# Designing a minibinder against a bacterial polyketide cyclase

Our target was a polyketide cyclase from bacteria, possibly a single domain of the full protein.

Target sequence: MFTFERSIFINRPPQEVFDYMSDPGNDTDWRDSAVSSEWTSEGPPGVGSTLRSVDKLLGRKMESTSEITAWDPPHRYGQKAISGPVPFELTVKFEAKEKGTQLTMSGNAEPGGFFKIAEGLVRKQLERQFDADLNGLKLALEAG

The site had two parts. One ran from K56 to M62, through strands and a loop carrying L58 and G59. The other was a mostly helical stretch from G113 to R128, with hydrophobic residues such as F114, I117 and L121 followed by polar ones.

We began with a 76-residue minibinder that met this site with two helices and the loop between them.

Starting sequence: MSEKEKRLIYLRENLKQAQEWKAYQEEQLYLRKNGISDPVPDKLDDVQMEIIRKMLPLAINNIKRLKKQIAEVEAQ

This is the structural model for those sequences.
Amino acid sequence: MFTFERSIFINRPPQEVFDYMSDPGNDTDWRDSAVSSEWTSEGPPGVGSTLRSVDKLLGRKMESTSEITAWDPPHRYGQKAISGPVPFELTVKFEAKEKGTQLTMSGNAEPGGFFKIAEGLVRKQLERQFDADLNGLKLALEAG
Amino acid sequence: MSEKEKRLIYLRENLKQAQEWKAYQEEQLYLRKNGISDPVPDKLDDVQMEIIRKMLPLAINNIKRLKKQIAEVEAQ
């Protein structure tokens, strides 16, 4: 198991950043690794809502399912894996700062199977991907 | 289903996954060594390729370990 924390400043109001990032329908627009992401639960998003995602890790597609663990717009949401090759739990915080948002994404991951044996390498790739994703999020929101 | 059968199913699934990872890693290294970009729509960067290169011996050792574990359970 390893922990992670990444921060980025986005020059958009917290409500706008929260609404964009927390909607899986946008994932393929800002996350380079995202192949698909969608709600699998019915009704408005909230604690207990579930998602199915397909992401690339080292070029290979990986499917996961997850559940929302916290939903406090525009301040915070949380998500944990239900299934997938790299079980995780994360929280995203959106703090108003200047005229924009200080976004902090933090959590832990516990690779399974072969990824547990290669955990240091998987961690390196995942951390690189987190940085790329947050930069992609910033670019997407600030362009539009 | 017996505990032995449950353990064999688990080990064989892990072996299948490990073999698939090894084959994928070998293919990516072969394509890079030979300068082949088609039909590889998602080209891996140099850091990703170095990670794959380091993962290959881990995959090989994991397959060897899993095969040994399966043989031991089958002999019980």
């Amino acid at each position: 198991m390893f922990t992670f924390e990444r921060s980025i400043f986005i020059n958009r109001p917290p409500q706008e950043v929260f609404d964009y990032m927390s909607d899986p329908g946008n994932d393929t627009d800002w996350r380079d690794s995202a192949v698909s992401s969608e709600w699998t639960s019915e009704g408005p998003p909230g604690v207990g809502s579930t998602l199915r995602s397909v992401d690339k890790l080292l070029g290979r597609k990986m499917e996961s399912t997850s559940e929302i663990t916290a939903w406090d717009p525009p301040h915070r949401y949380g998500q944990k894996a239900i299934s997938g090759p790299v079980p995780f739990e994360l929280t995203v915080k959106f703090e108003a700062k200047e005229k924009g948002t200080q976004l902090t994404m933090s959590g832990n991951a516990e690779p399974g199977g072969f990824f547990k044996i290669a955990e240091g390498l998987v961690r390196k790739q995942l951390e690189r991907q987190f940085d790329a994703d947050l930069n992609g999020l910033k670019l997407a929101l600030e362009a539009g | 289903m017996s505990e032995k059968e449950k353990r064999l199913i688990y080990l064989r699934e892990n072996l299948k996954q490990a073999q698939e990872w090894k084959a994928y890693q070998e293919e990516q290294l072969y394509l890079r060594k030979n300068g082949i970009s088609d039909p590889v729509p998602d080209k891996l960067d140099d850091v990703q390729m170095e990670i794959i290169r380091k993962m290959l011996p881990l995959a090989i050792n994991n397959i060897k370990r899993l095969k040994k574990q399966i043989a031991e359970v089958e002999a019980q």

All the structures and binding effects here were predicted by computer, and none was measured at the bench. A script chose the substitutions, making each mutant from the best design so far. Substitutions always belong to the binder, and since both chains had an L58, I will say which I mean.

1. In L44P/A59L, the binder's loop residue L44 had rested on target L58, and A59, in the second helix, on target F114. The prediction suggested much poorer binding. The mutant could not be placed reliably on the target. Proline may have distorted the loop, but this pair alone could not tell us which substitution was responsible.

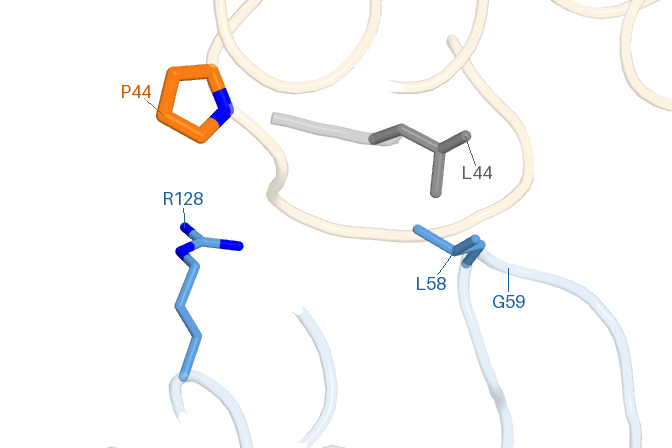
L44P is laid onto the earlier pose near target L58, G59 and R128, with the old side chain gray, the new one orange and the target's residues blue. The close-ups each come from a single predicted structure, whose polar contacts are dashed; only those that persist from model to model count as bonds in the text.

2. L44I/M55L changed the same loop leucine along with M55, which lay against target L58, F114, A118 and L121. Predicted binding went down sharply. I44 only grazed the target loop, and L55 kept just target A118 and L121. Both remained hydrophobic, so shape and reach probably mattered.

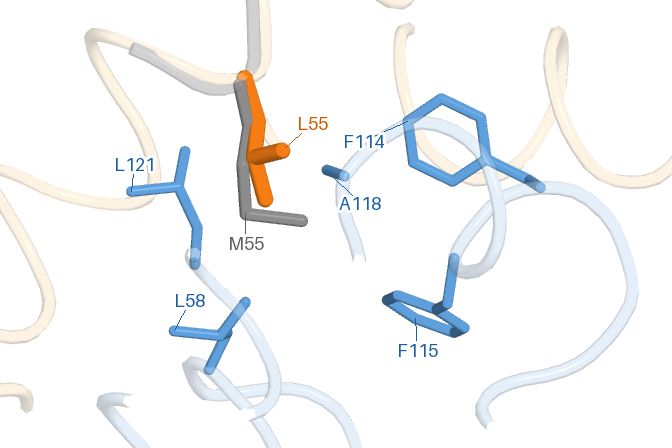
M55L is shown with target L58, F114, F115, A118 and L121.

3. E20D/Y24R took us to the first helix, where E20 formed a salt bridge with target R60, while Y24 leaned on that arginine and hydrogen-bonded to the backbone of target L58. The modelled complex showed severely impaired binding. Neither new residue held a contact, and the binder shifted. Aspartate may have been too short, and arginine may have been repelled by target R60.

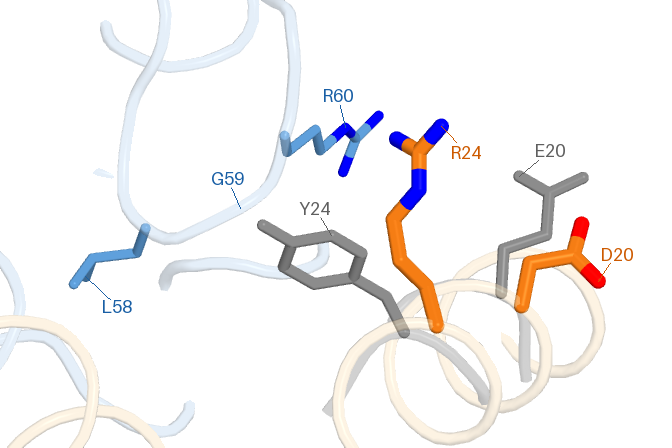
E20D/Y24R is shown with target L58, G59 and R60.

4. L58F replaced the binder's own L58, which touched target A118 from the second helix. Computed binding worsened. The ring reached target I117, A118 and L121, while binder Q48 left target Q125. The contacts gave no clear explanation, though a rigid ring may have fitted awkwardly.

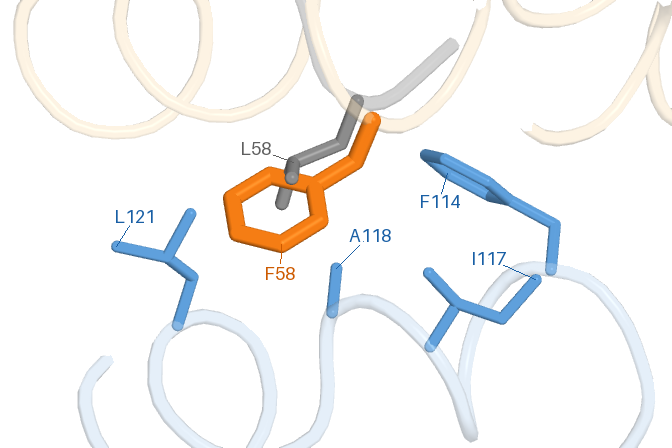
L58F is shown with target F114, I117, A118 and L121.

5. Next came E13R/Q25M in the first helix, where E13 had no lasting contact and Q25 just brushed target F114. The predicted call was enhanced binding, and this became the best design so far. R13 made no stable contact, but M25 settled against target F114, and binder Y24 gained a hydrogen bond to the backbone of target R60. Methionine plausibly suited the aromatic ring, although neither substitution was tested alone.

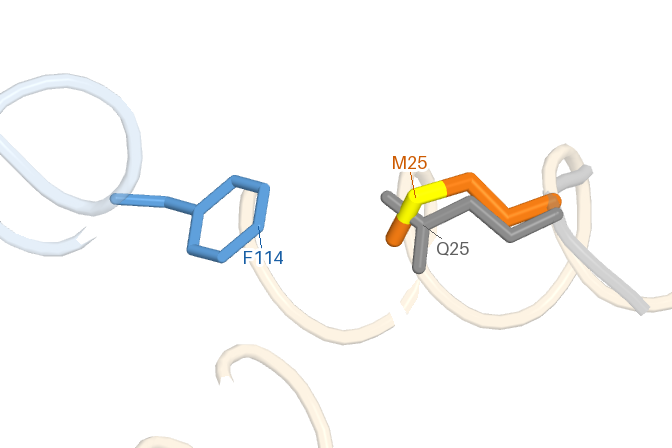
Q25M is shown with target F114.

6. K54E reversed the charge of a second-helix residue lying on target L121. It likely tied on predicted binding and was not kept. Glutamate touched the same leucine, suggesting that the contact used the side chain's carbon stem.

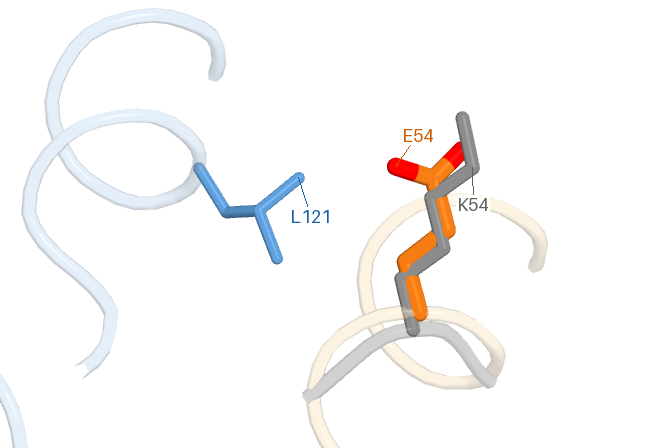
K54E is shown with target L121.

7. L44A/I52L altered loop and second-helix residues that both pressed on target L58. The calculation suggested far poorer binding. L52 kept that contact and A44 lost it, so I suspect the small alanine, though the pair left this unproven.

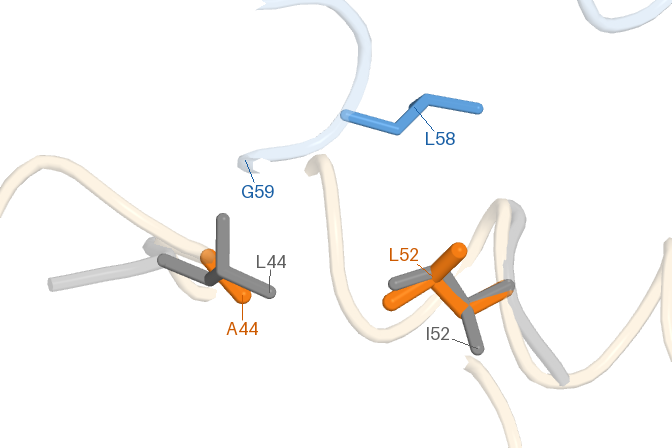
L44A/I52L is shown with target L58 and G59.

8. M55S shortened the methionine that spanned target L58, F114, A118 and L121. Expected binding went down. Serine only skimmed the last three, and was probably too small and polar to fill the hydrophobic space between the two parts of the site.

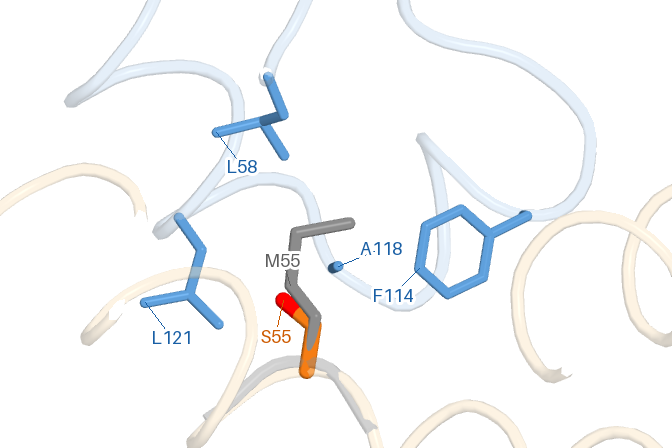
M55S is shown with target L58, F114, A118 and L121.

9. P41Y/N62V changed a loop proline with no regular partner and a second-helix asparagine touching target I117. The modelled complex showed essentially unchanged binding, and the pair was dropped. Y41 found no partner either, and V62 stayed on target I117. Binder W21 picked up target L57 without evident benefit.

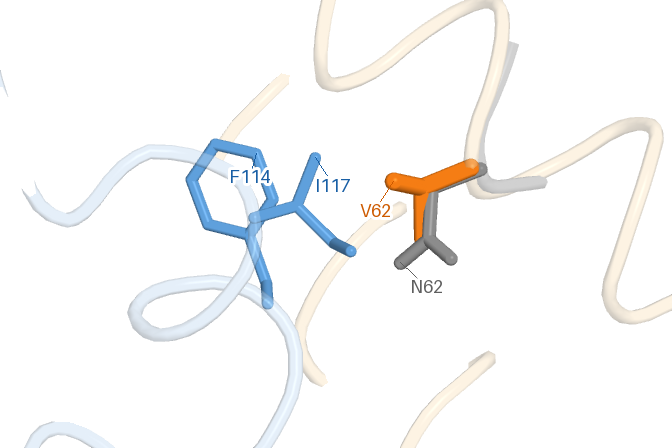
N62V is shown with target F114 and I117.

10. L58M returned to the binder leucine beside target A118. Predicted binding held, and the leucine stayed. Methionine also reached target L121, and its flexibility perhaps let it fit more easily than phenylalanine had.

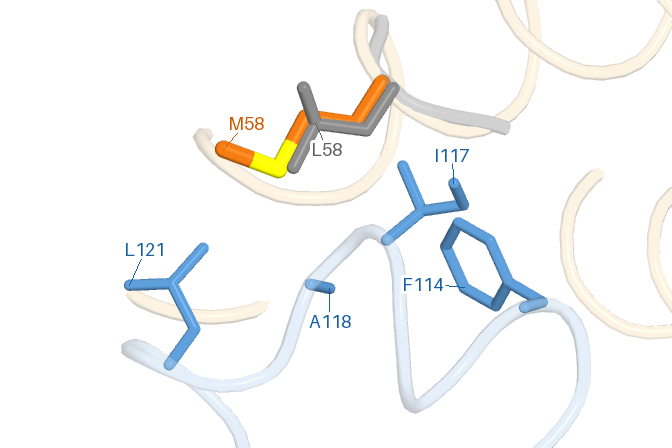
L58M is shown with target F114, I117, A118 and L121.

11. Then came L44E, putting a charge where the binder loop met target L58. The predicted call was greatly reduced binding. E44 paired with target R128 instead, and the salt bridges from binder D45 to target R128 and binder D42 to target K56 disappeared. The loop had apparently lost a hydrophobic anchor and rearranged.

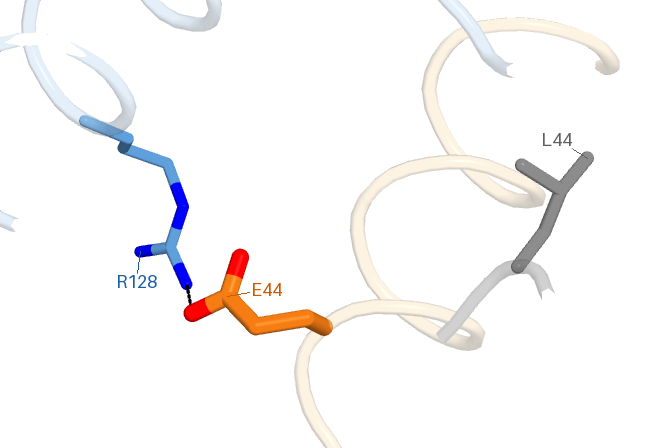
L44E is shown with target R128, with the old binder laid onto the new pose.

12. In D42P/L58D, binder D42 had formed a salt bridge with target K56, and binder L58 had touched target A118. The mutant roughly tied with the best design so far on computed binding and was set aside. P42 lay on target G59 and D58 on target I117, so both original contacts seemed replaceable.

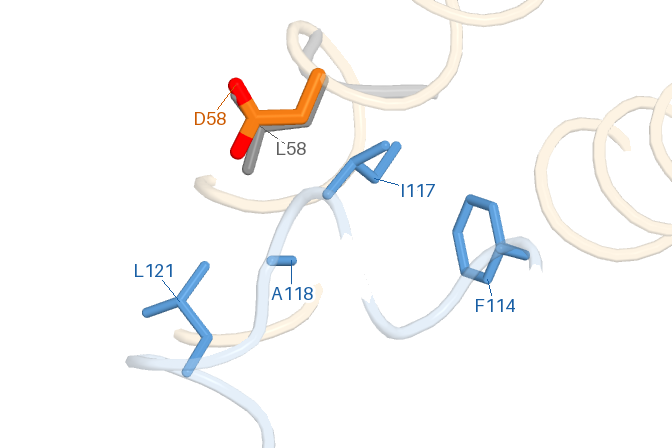
L58D is shown with target F114, I117, A118 and L121.

13. N62Y replaced the asparagine on target I117. The prediction suggested better binding, and the substitution was carried forward. Tyrosine covered target G113 and F114 as well as I117. Its broad ring probably buried surface that neither asparagine nor valine could reach.

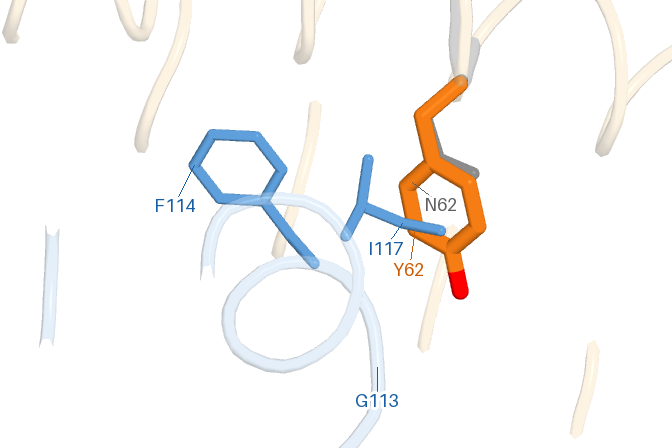
N62Y is shown with target G113, F114 and I117.

14. Y24T/D45Y removed the tyrosine that lay on target R60 and hydrogen-bonded to the nearby backbone, and the loop aspartate paired with target R128. Predicted binding fell steeply. T24 still touched target R60 but made neither hydrogen bond, Y45 held no contact, and binder L44 and I51 came off target L58. The lost polar contacts may have kept that packing aligned.

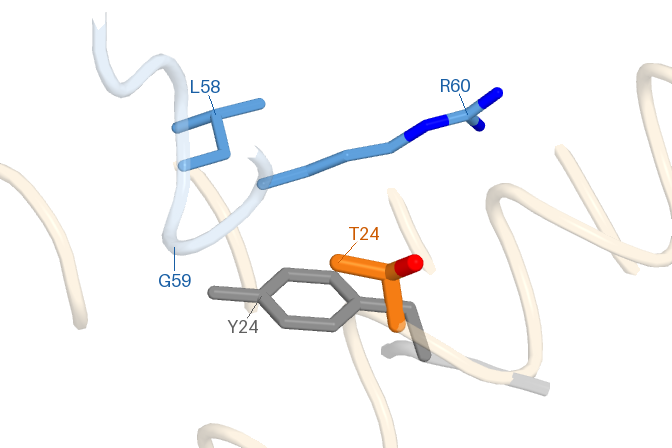
Y24T is shown with target L58, G59 and R60.

15. M25I/A59W changed residues that met target F114, one from each helix. The modelled complex showed impaired binding. I25 lost its contact, W59 reached target F114 and F115, and binder Y24 lost its hydrogen bond to target R60. Either tryptophan's bulk or isoleucine's branching could have disturbed the fit.

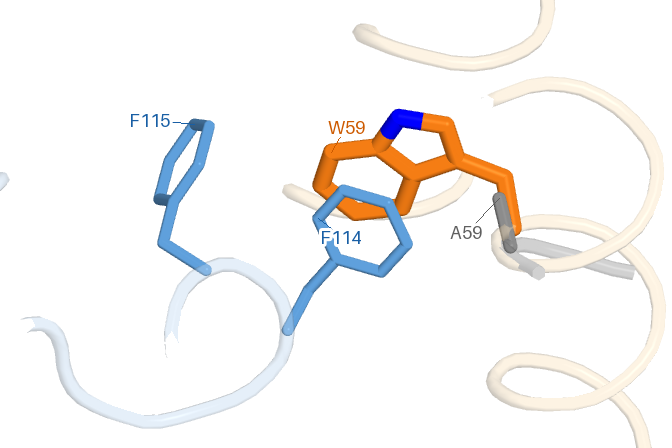
A59W is shown with target F114 and F115.

16. Q48W enlarged a second-helix residue resting on target L58. Computed binding worsened greatly. Tryptophan spread across target K56 through G59, but binder L44 left target L58, and binder E20 and D45 lost their salt bridges. The ring probably crowded out more useful contacts.

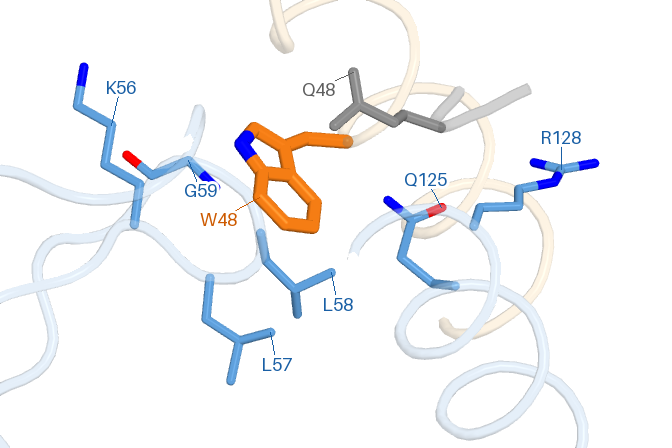
Q48W is shown with target K56 through G59, Q125 and R128.

17. P41N/A59L changed the unengaged loop proline and the alanine on target F114. The predicted call was enhanced binding, and both substitutions were kept. N41 had no lasting partner, and L59 stayed on target F114. Binder V40 gained target G59 and binder M55 gained target V122, while binder M25 left target F114 and D42 lost its salt bridge. Leucine may have filled the space better than alanine without tryptophan's bulk, but a freer loop could also have helped.

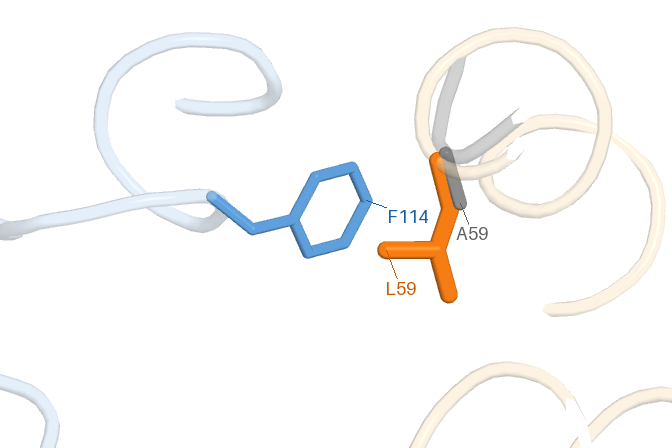
A59L is shown with target F114.

18. In V40F/D45Y, both in the binder loop, V40 had touched target G59 and D45 had paired with target R128. Against the best design so far, it lost heavily on predicted binding. Neither ring found a stable contact, and binder L44 slipped off target L58. Both mutants containing D45Y had now fared badly, which cast suspicion on it without isolating it.

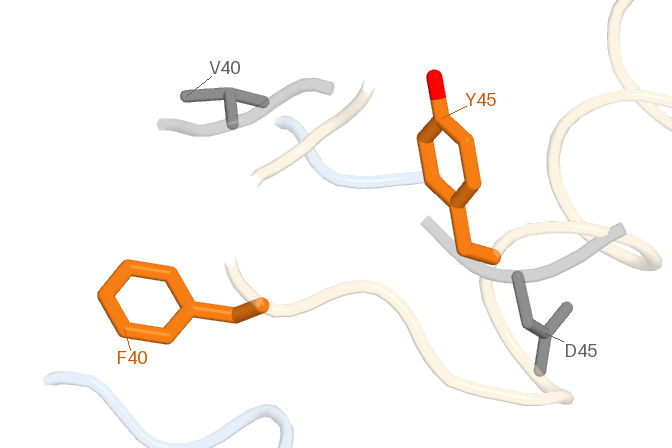
V40F/D45Y is shown with the old binder laid onto the new pose.

19. E20D/I52T shortened the glutamate paired with target R60 and the isoleucine on target L58. The calculation suggested poorer binding. Each new residue only just reached its partner, so lost reach was a plausible cause at either position. The return of binder D42's salt bridge to target K56 did not compensate.

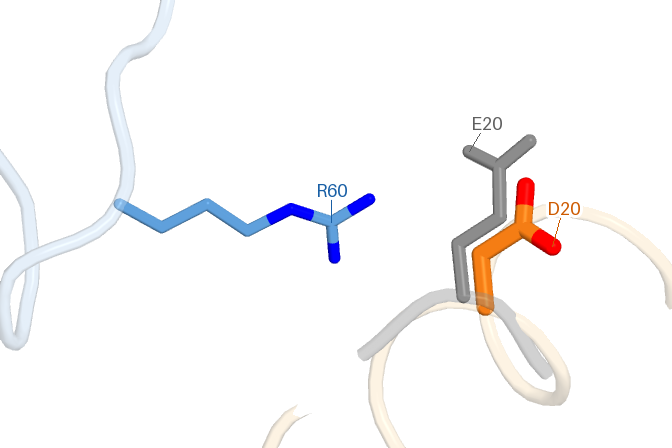
E20D is shown with target R60.

The best design overall was mutant 17, carrying E13R/Q25M/P41N/A59L/N62Y. It was predicted to bind far better than the starting design, with a confidently modelled interface.

Final sequence: MSEKEKRLIYLRRNLKQAQEWKAYMEEQLYLRKNGISDPVNDKLDDVQMEIIRKMLPLLINYIKRLKKQIAEVEAQ

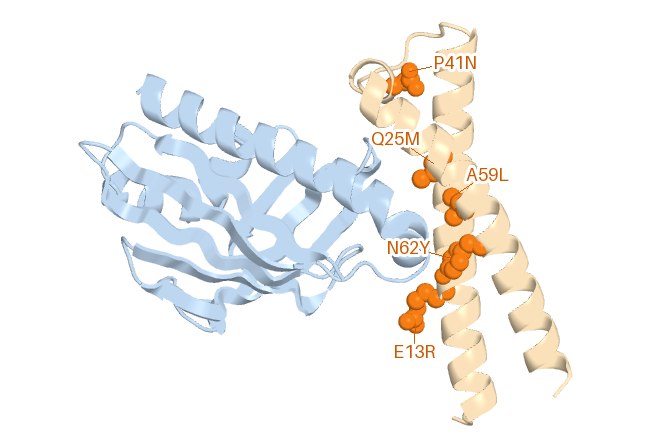
The final complex has the target in pale blue, the binder in pale orange and the side chains that differ from the start as orange spheres.

So what did this target want from a binder? The predictions favored enclosing target L58 with binder L44, Q48, I51, I52 and M55. Every mutant that replaced L44 fared far worse, and methionine at 55 bridged both parts of the site where leucine and serine did not. Around target F114 and I117, they favored tyrosine at binder position 62, the only gain traced to a single substitution. Methionine at 25 and leucine at 59 each arrived as half of a successful pair.

Around that core, the favored designs kept binder E20 as a long acidic partner for target R60, Y24 as a hydrogen-bonding partner for the target backbone, and D45 opposite target R128. Binder W21 lay across target L57, R60, M62 and F115, although, like I51, it was never varied. The predictions argued against shortening the side chains around target L58 and R60, and against large rings at binder positions 48 and 58, and possibly at 45 and 59. They favored added bulk only where the packing around target L58 survived.